An isoleucine set between two prolines in a loop was the most distinctive residue of the binding site on the target, a PhnB-like domain-containing protein from Bacillales. Elsewhere in the site, strands presented a mixture of polar and hydrophobic side chains.

Target sequence: MTLKLTPYFKTNGNAKELIKFYQSVLDAQLIHIQTYGDMPIPFPDEFKENVAHAIVKVGETNLMFSDSPGQPVQVGDNLTINISLDNIEKAKRIFDGLRQDGTIISPLEATPFSPAFGTVTDKFGTTFTITAES

Starting minibinder sequence: SEVEETVDLFMLFILNMVPDVLPYVKKADPGLTEMEAIIKAFKILAEGHLEGIRKNKVFSEKLKKDSVKLLEKEVKEVLKKLEKAAQ

Computed backbone of the complex, before any changes:
Amino acid sequence: MTLKLTPYFKTNGNAKELIKFYQSVLDAQLIHIQTYGDMPIPFPDEFKENVAHAIVKVGETNLMFSDSPGQPVQVGDNLTINISLDNIEKAKRIFDGLRQDGTIISPLEATPFSPAFGTVTDKFGTTFTITAES
Amino acid sequence: SEVEETVDLFMLFILNMVPDVLPYVKKADPGLTEMEAIIKAFKILAEGHLEGIRKNKVFSEKLKKDSVKLLEKEVKEVLKKLEKAAQ
Repeated sequence: MTLKLTPYFKTNGNAKELIKFYQSVLDAQLIHIQTYGDMPIPFPDEFKENVAHAIVKVGETNLMFSDSPGQPVQVGDNLTINISLDNIEKAKRIFDGLRQDGTIISPLEATPFSPAFGTVTDKFGTTFTITAES
Repeated sequence: SEVEETVDLFMLFILNMVPDVLPYVKKADPGLTEMEAIIKAFKILAEGHLEGIRKNKVFSEKLKKDSVKLLEKEVKEVLKKLEKAAQ
């Protein structure tokens, strides 16, 4: 196996806030974080506390983060990340956390294919589908 | 392996950041050719990320040691190709 996908969040100076949010809501583990001030790059001082890169683990998946040091990034609405798990109560807890100051696209409800299925865009603009598998 | 996965992520960070760093390298050293600026940006990023691994407080000491060794090898291979292309 040689092909792997890793979500890479490029952000507008708020990567630390986003990481803390996912630590709280997704039980994410901070694996590595490095600021621009920790690097020998000739950036303006205003970027020194911004995240050059971070690695955060959610379950078996690594997420990458970097605050853009230059041009602002645009947050799109066409990508959805699916969260699959086998615990309905944990699915409810994650959904309730992600929806805070966010937008419910589809409420978390039982369907013919999942005992708990729903879609939410979080307050940072990232859309997740939560799918309980039993 | 965990070492290979770690090194792949750090190399990905290095490579993806080159375009973002390049304007600052050119501003600091305007006499560089395009390829010379790319090489310098890559060297700076590689140095910073290697030091980031060494200072990491979550990785085991074995993971840090093995990842630094492998990343240094891959960085040298990339630099060799870039420097050859610049000639």

All structures were computed, and every change in binding reflects how a predictive model judged the interface, not a measurement. The 87-residue binder met the target through its first two helices and the loop that followed them. Its starting sequence served as the initial working design.

## Design 1: positions 21 and 44

The first design combined V to A at position 21, in helix 1, with I to G at position 44, in helix 2. The valine had rested on target I41, and the isoleucine on P40 and I41. The result was a large predicted gain, and this became the working design. A21 met target F43, G44 only grazed the loop, and binder V25 and L45 now reached I41, although helix 1 lost contacts with target Y8, K10 and M64. Reduced bulk may have let the loop settle between the helices, but neither substitution could be credited alone.

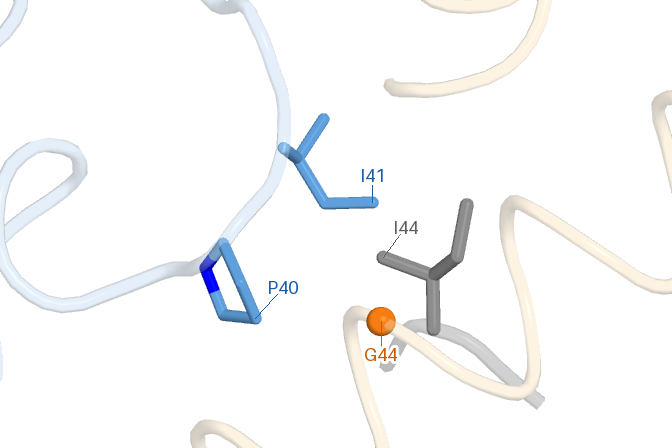
I to G at position 44, with the old side chain in gray, the new residue in orange, and target P40 and I41 in blue. These views use one predicted model apiece and draw its polar contacts as dashes; the discussion ignores those that don't recur across predictions.

## Design 2: positions 20 and 24

D to P at position 20 accompanied Y to F at position 24, both in helix 1. The aspartate had touched target P69, while the tyrosine lay along P42, F43 and P44 and hydrogen-bonded to the P69 backbone. The pair was predicted to be harmless and was not carried forward. P20 still met target P69, and F24 contacted F43, P44 and F47, suggesting that ring packing sufficed without the hydroxyl.

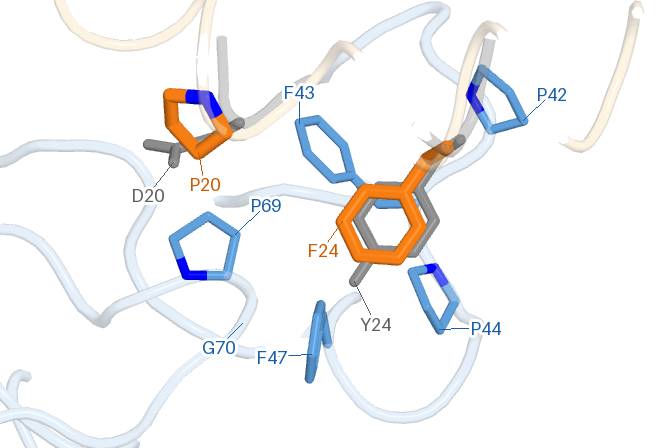
Y to F at position 24 and D to P at position 20, near target F43, P44, F47 and P69.

## Design 3: positions 56 and 59

In the binder's loop, N to S at position 56 was paired with F to E at position 59. N56 had hydrogen-bonded to target H32 and the I31 backbone, and F59 had leaned on I31. A large predicted loss followed, and both were discarded. S56 held no stable contact, and E59 scarcely reached I31. Serine was probably too short and glutamate ill suited to a hydrophobic partner, though their effects were not separated.

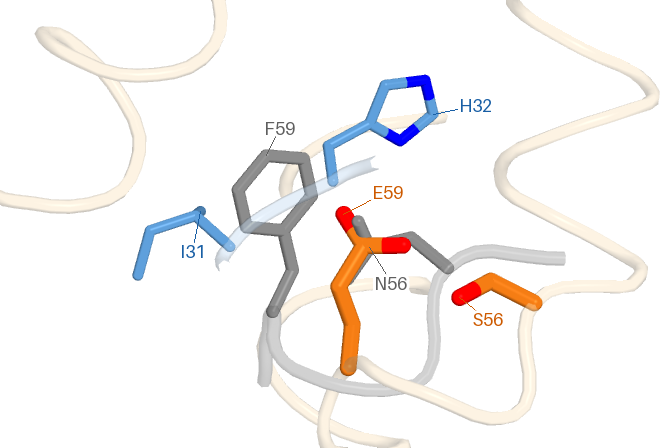
N to S at position 56 and F to E at position 59, beside target I31 and H32.

## Design 4: position 48

G to Q at position 48 added a side chain where the backbone of helix 2 hydrogen-bonded to target Q34. This was predicted to be harmful, so glycine stayed. Q48 kept the bond and added contacts with target D38, M39 and P40, while binder A28 lost P42. The extra bulk may have nudged the target loop out of a better fit.

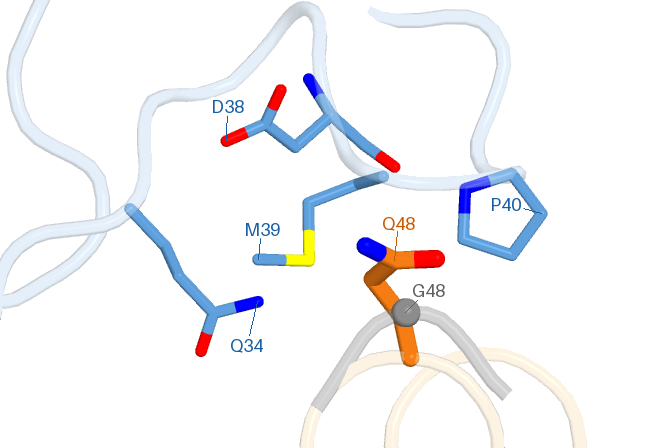
G to Q at position 48, with target Q34, D38, M39 and P40.

## Design 5: positions 10 and 24

This design joined F to Y at position 10 with Y to I at position 24. F10, in helix 1, had contacted target H32, and Y24 had engaged P42 through P44 and the P69 backbone. Together they gave a predicted loss and were set aside. Y10 added a hydrogen bond to H32, while I24 lay against I41 through P44 without bonding to P69. Losing the aromatic ring at position 24 was a plausible cause, but Y10 could also have contributed.

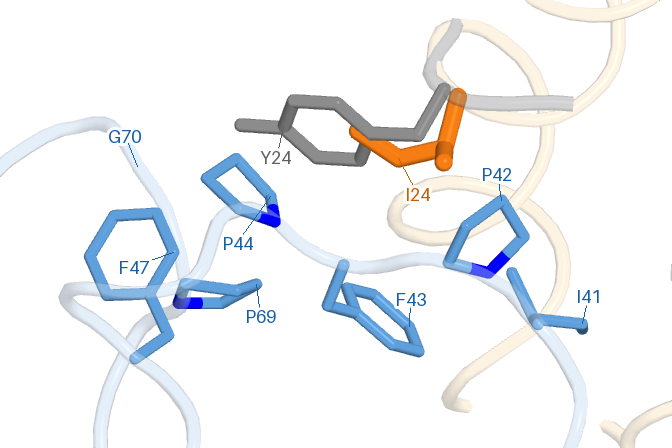
Y to I at position 24, near target I41 through P44 and P69.

## Design 6: positions 10 and 56

F to H at position 10 and N to D at position 56 altered two neighbours of target H32, the asparagine having also bonded to the I31 backbone. Predicted binding was essentially unchanged, and the working design stood. H10 still touched H32, and D56 kept its hydrogen bond there but lost the one to I31. Each replacement resembled its predecessor in shape, which may explain the tolerance.

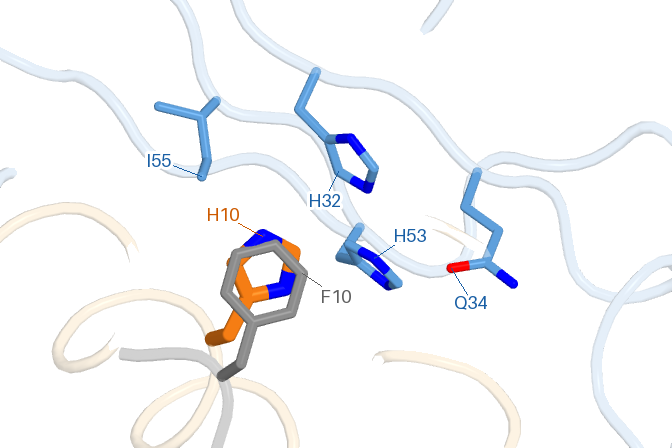
F to H at position 10, with target H32, Q34, H53 and I55.

## Design 7: position 56

V replaced the residue that bonded to target H32 and the I31 backbone in the single substitution N to V at position 56. It was predicted to be harmful and was rejected. V56 rested against H32 but formed neither bond. Taken with the serine and aspartate designs, this suggested a need for a polar group able to reach H32.

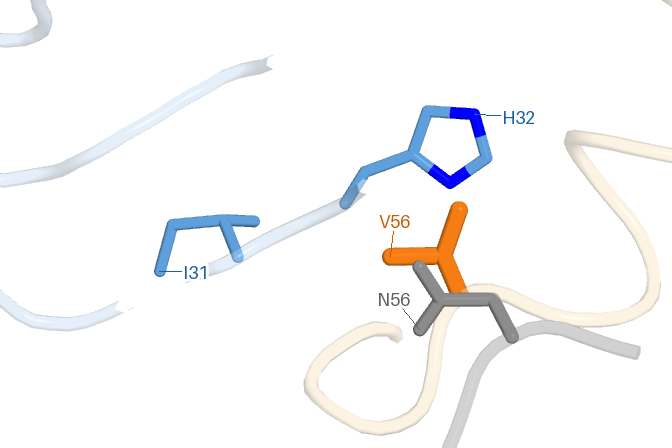
N to V at position 56, beside target I31 and H32.

## Design 8: position 24

Made alone, Y to F at position 24 removed the hydroxyl that bonded to the target P69 backbone. The substitution was predicted to be harmless, and tyrosine remained in the working design. F24 stayed on target F43 and P44 while giving up P42, so the hydrogen bond appeared dispensable.

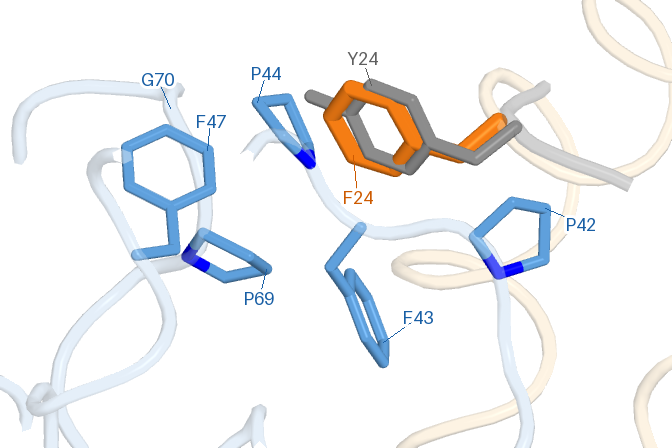
Y to F at position 24, with target P42, F43, P44 and P69.

## Design 9: position 24

Y to W at position 24 enlarged the ring lying on target P42, F43 and P44. Neither gain nor loss was predicted, and it was not adopted. W24 preserved that packing without the P69 bond. This stretch of loop apparently accepted aromatic rings of different sizes, as is common where they stack against proline.

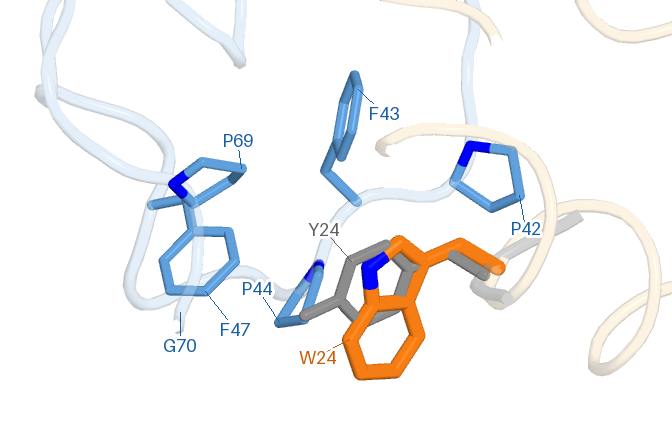
Y to W at position 24, alongside target P42, F43 and P44.

## Design 10: position 24

Y to R at position 24 placed a charge where tyrosine had contacted the same loop and target P69. The outcome was a predicted loss, leaving the working design in place. R24 retained both the loop contacts and the backbone bond, so the contacts alone did not explain it. A flexible, charged chain may cover this hydrophobic patch less well than a ring.

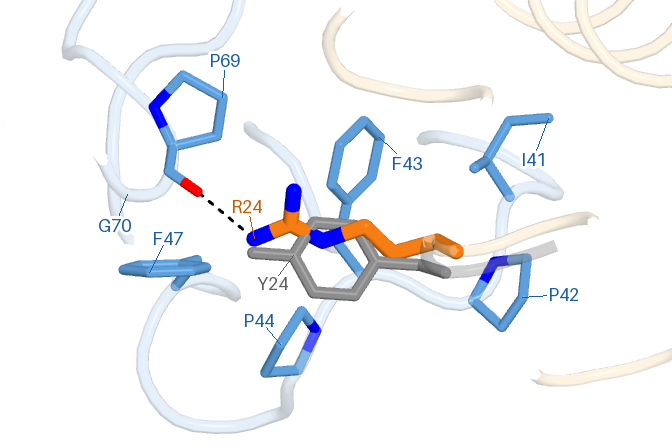
Y to R at position 24, near target P42, F43, P44 and P69.

## Design 11: position 49

H to S at position 49 shortened a helix 2 residue that had packed against target M39 and H53 and hydrogen-bonded to the latter. The substitution was predicted to be helpful and entered the working design. S49 merely brushed target Q34, but binder L9 gained N62 and binder L12 gained Y8 and M64, while binder M17 lost A52. Removing the histidine may have allowed helix 1 to sit better on the target's strands.

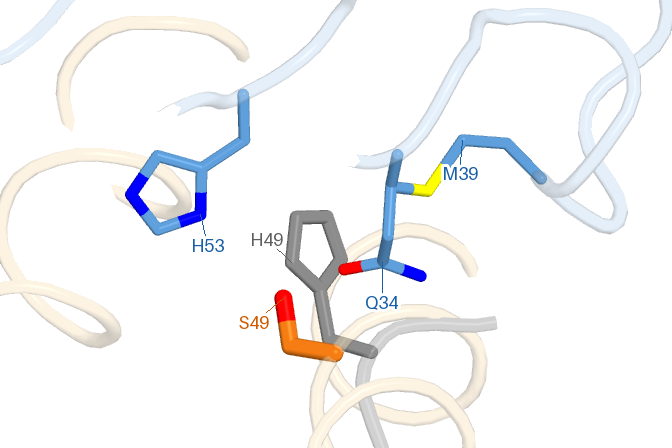
H to S at position 49, with target Q34, M39 and H53.

## Design 12: positions 20 and 45

D to G at position 20 was combined with L to Y at position 45, in helix 2. The original residues had touched target P69 and I41, respectively. The combination was predicted to be neutral and was not retained. The G20 backbone bonded to target Q71, and Y45 spread across Y36, M39, I41 and F43. Binder M17 meanwhile traded target Y36 and P69 for K10 and S66, so gains and losses may have cancelled.

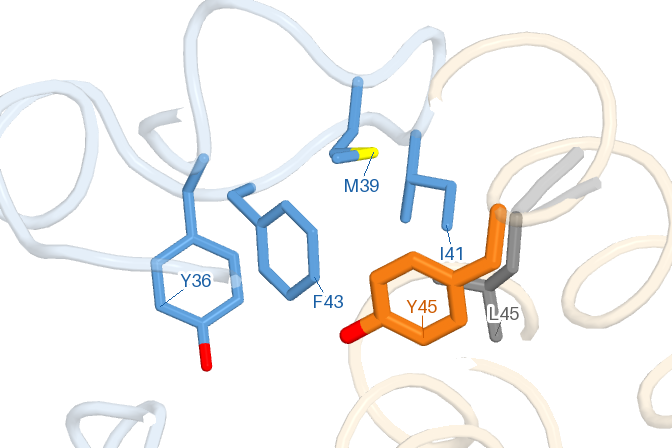
L to Y at position 45, among target Y36, M39, I41 and F43.

## Design 13: positions 13 and 47

F to R at position 13, in helix 1, came with E to Y at position 47, in helix 2. F13 had sat against target M39, A52 and H53, and E47 against P40. Predicted to be harmful, the pair was dropped. Y47 still met P40, while R13 hydrogen-bonded to target Y8, Y36 and the A52 backbone, and binder N16 lost its hold on target Y8 and K10. Burying a charge may have cost more than the new bonds returned, although arginine was not tested alone.

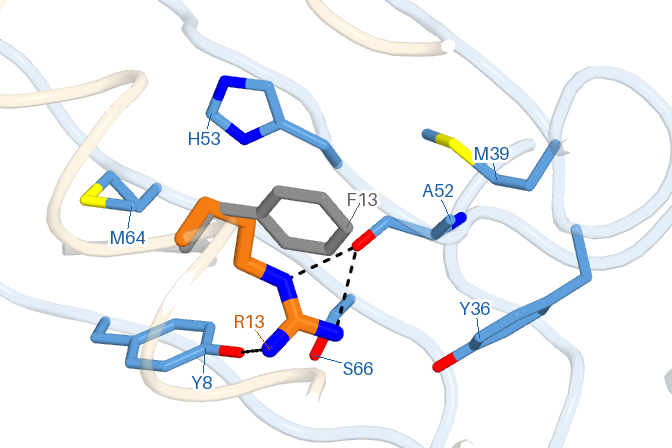
F to R at position 13, with target Y8, Y36, M39, A52 and H53.

## Design 14: position 44

G to M at position 44 restored bulk where glycine had hardly contacted target P40 and I41. No appreciable change was predicted, and glycine was kept. M44 packed against both residues, while binder A28 lost target P42 and binder N16 lost its bond to K10. Glycine thus seemed inessential: the predicted gain in design 1 may have arisen at position 21, or from removing the branched isoleucine in particular.

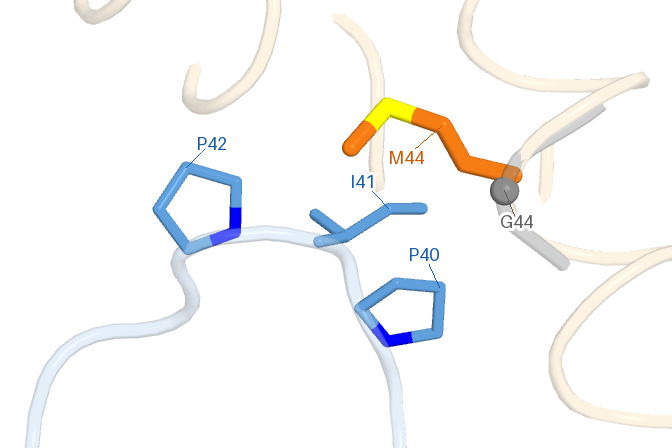
G to M at position 44, beside target P40, I41 and P42.

## Design 15: position 52

G to N at position 52 introduced an amide where helix 2 passed lightly over target H32 and Q34. It brought a predicted loss and went no further. N52 contacted both residues, but binder N56 lost its hydrogen bond to H32. The added side chain probably crowded that neighbouring interaction.

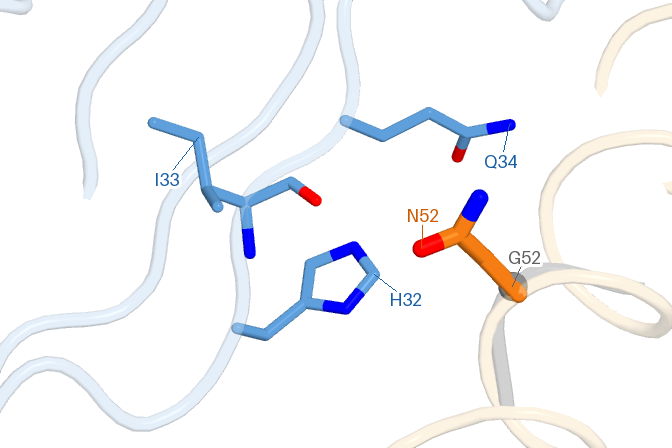
G to N at position 52, near target H32, I33 and Q34.

## Design 16: positions 9 and 58

L to G at position 9 was made together with V to L at position 58. L9, in helix 1, had covered target I55, N62 and M64, and V58, in the loop, had touched I31. These substitutions were predicted to be harmful and were not kept. L58 reached target L30 as well as I31, whereas G9 only skimmed H53 and M64, and binder F10 lost I55. Lost hydrophobic packing and glycine's weak helix propensity offered a likely explanation, though the two substitutions were not isolated.

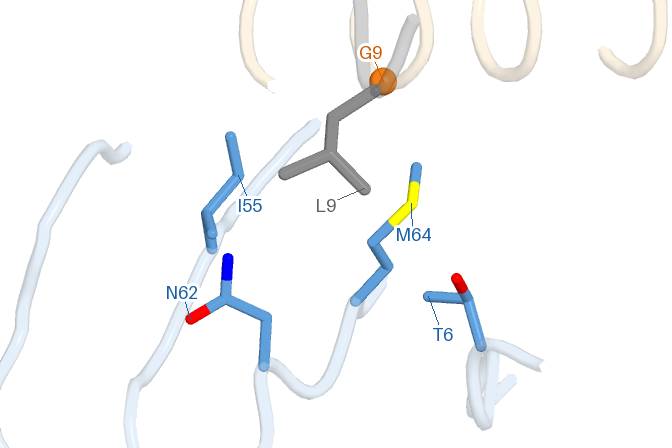
L to G at position 9, with target T6, I55, N62 and M64.

## Design 17: position 41

A to V at position 41 enlarged a helix 2 residue in marginal contact with target I41. It was predicted to be harmless, and the working design was unchanged. The valine likewise only grazed I41, suggesting that this position lay at the edge of the interface.

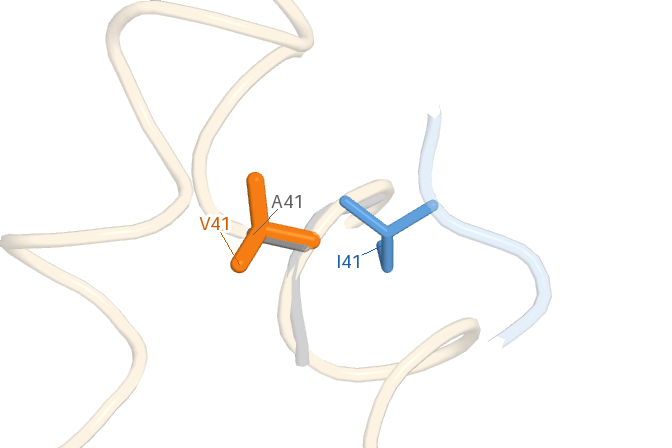
A to V at binder position 41, opposite target I41.

## The resulting interface

Design 11 ranked best overall, with a large predicted gain over the start. It carried V to A at position 21, I to G at position 44 and H to S at position 49.

Final sequence: SEVEETVDLFMLFILNMVPDALPYVKKADPGLTEMEAIIKAFKGLAEGSLEGIRKNKVFSEKLKKDSVKLLEKEVKEVLKKLEKAAQ

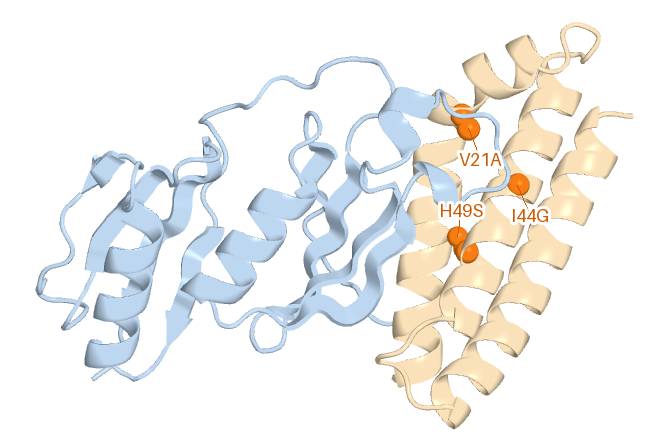
The final complex, with the target in pale blue, the binder in pale orange, and side chains that differ from the start as orange spheres.

The predictions favored a hydrophobic face on helix 1, with L9, F10, L12 and F13 covering the target's strands around Y8, H53, I55 and M64. Against the target's proline-rich loop they favored an aromatic ring at position 24, whether Y, F or W, with binder V25 and L45 meeting I41. A21 and G44 were favored as a pair, although methionine was tolerated at 44. Helix 2 fared best with small residues at 48, 49 and 52. In the binder's loop, the preferred arrangement was a hydrogen-bonding partner for target H32 at position 56 and hydrophobic residues at 58 and 59 beside I31.

The predictions disfavored bulk along the close approach of helix 2, even when it added contacts, as well as arginine at 24 and valine at 56. Less certainly, because the evidence came from paired substitutions, they also argued against glycine at 9 and charged residues at 13 or 59.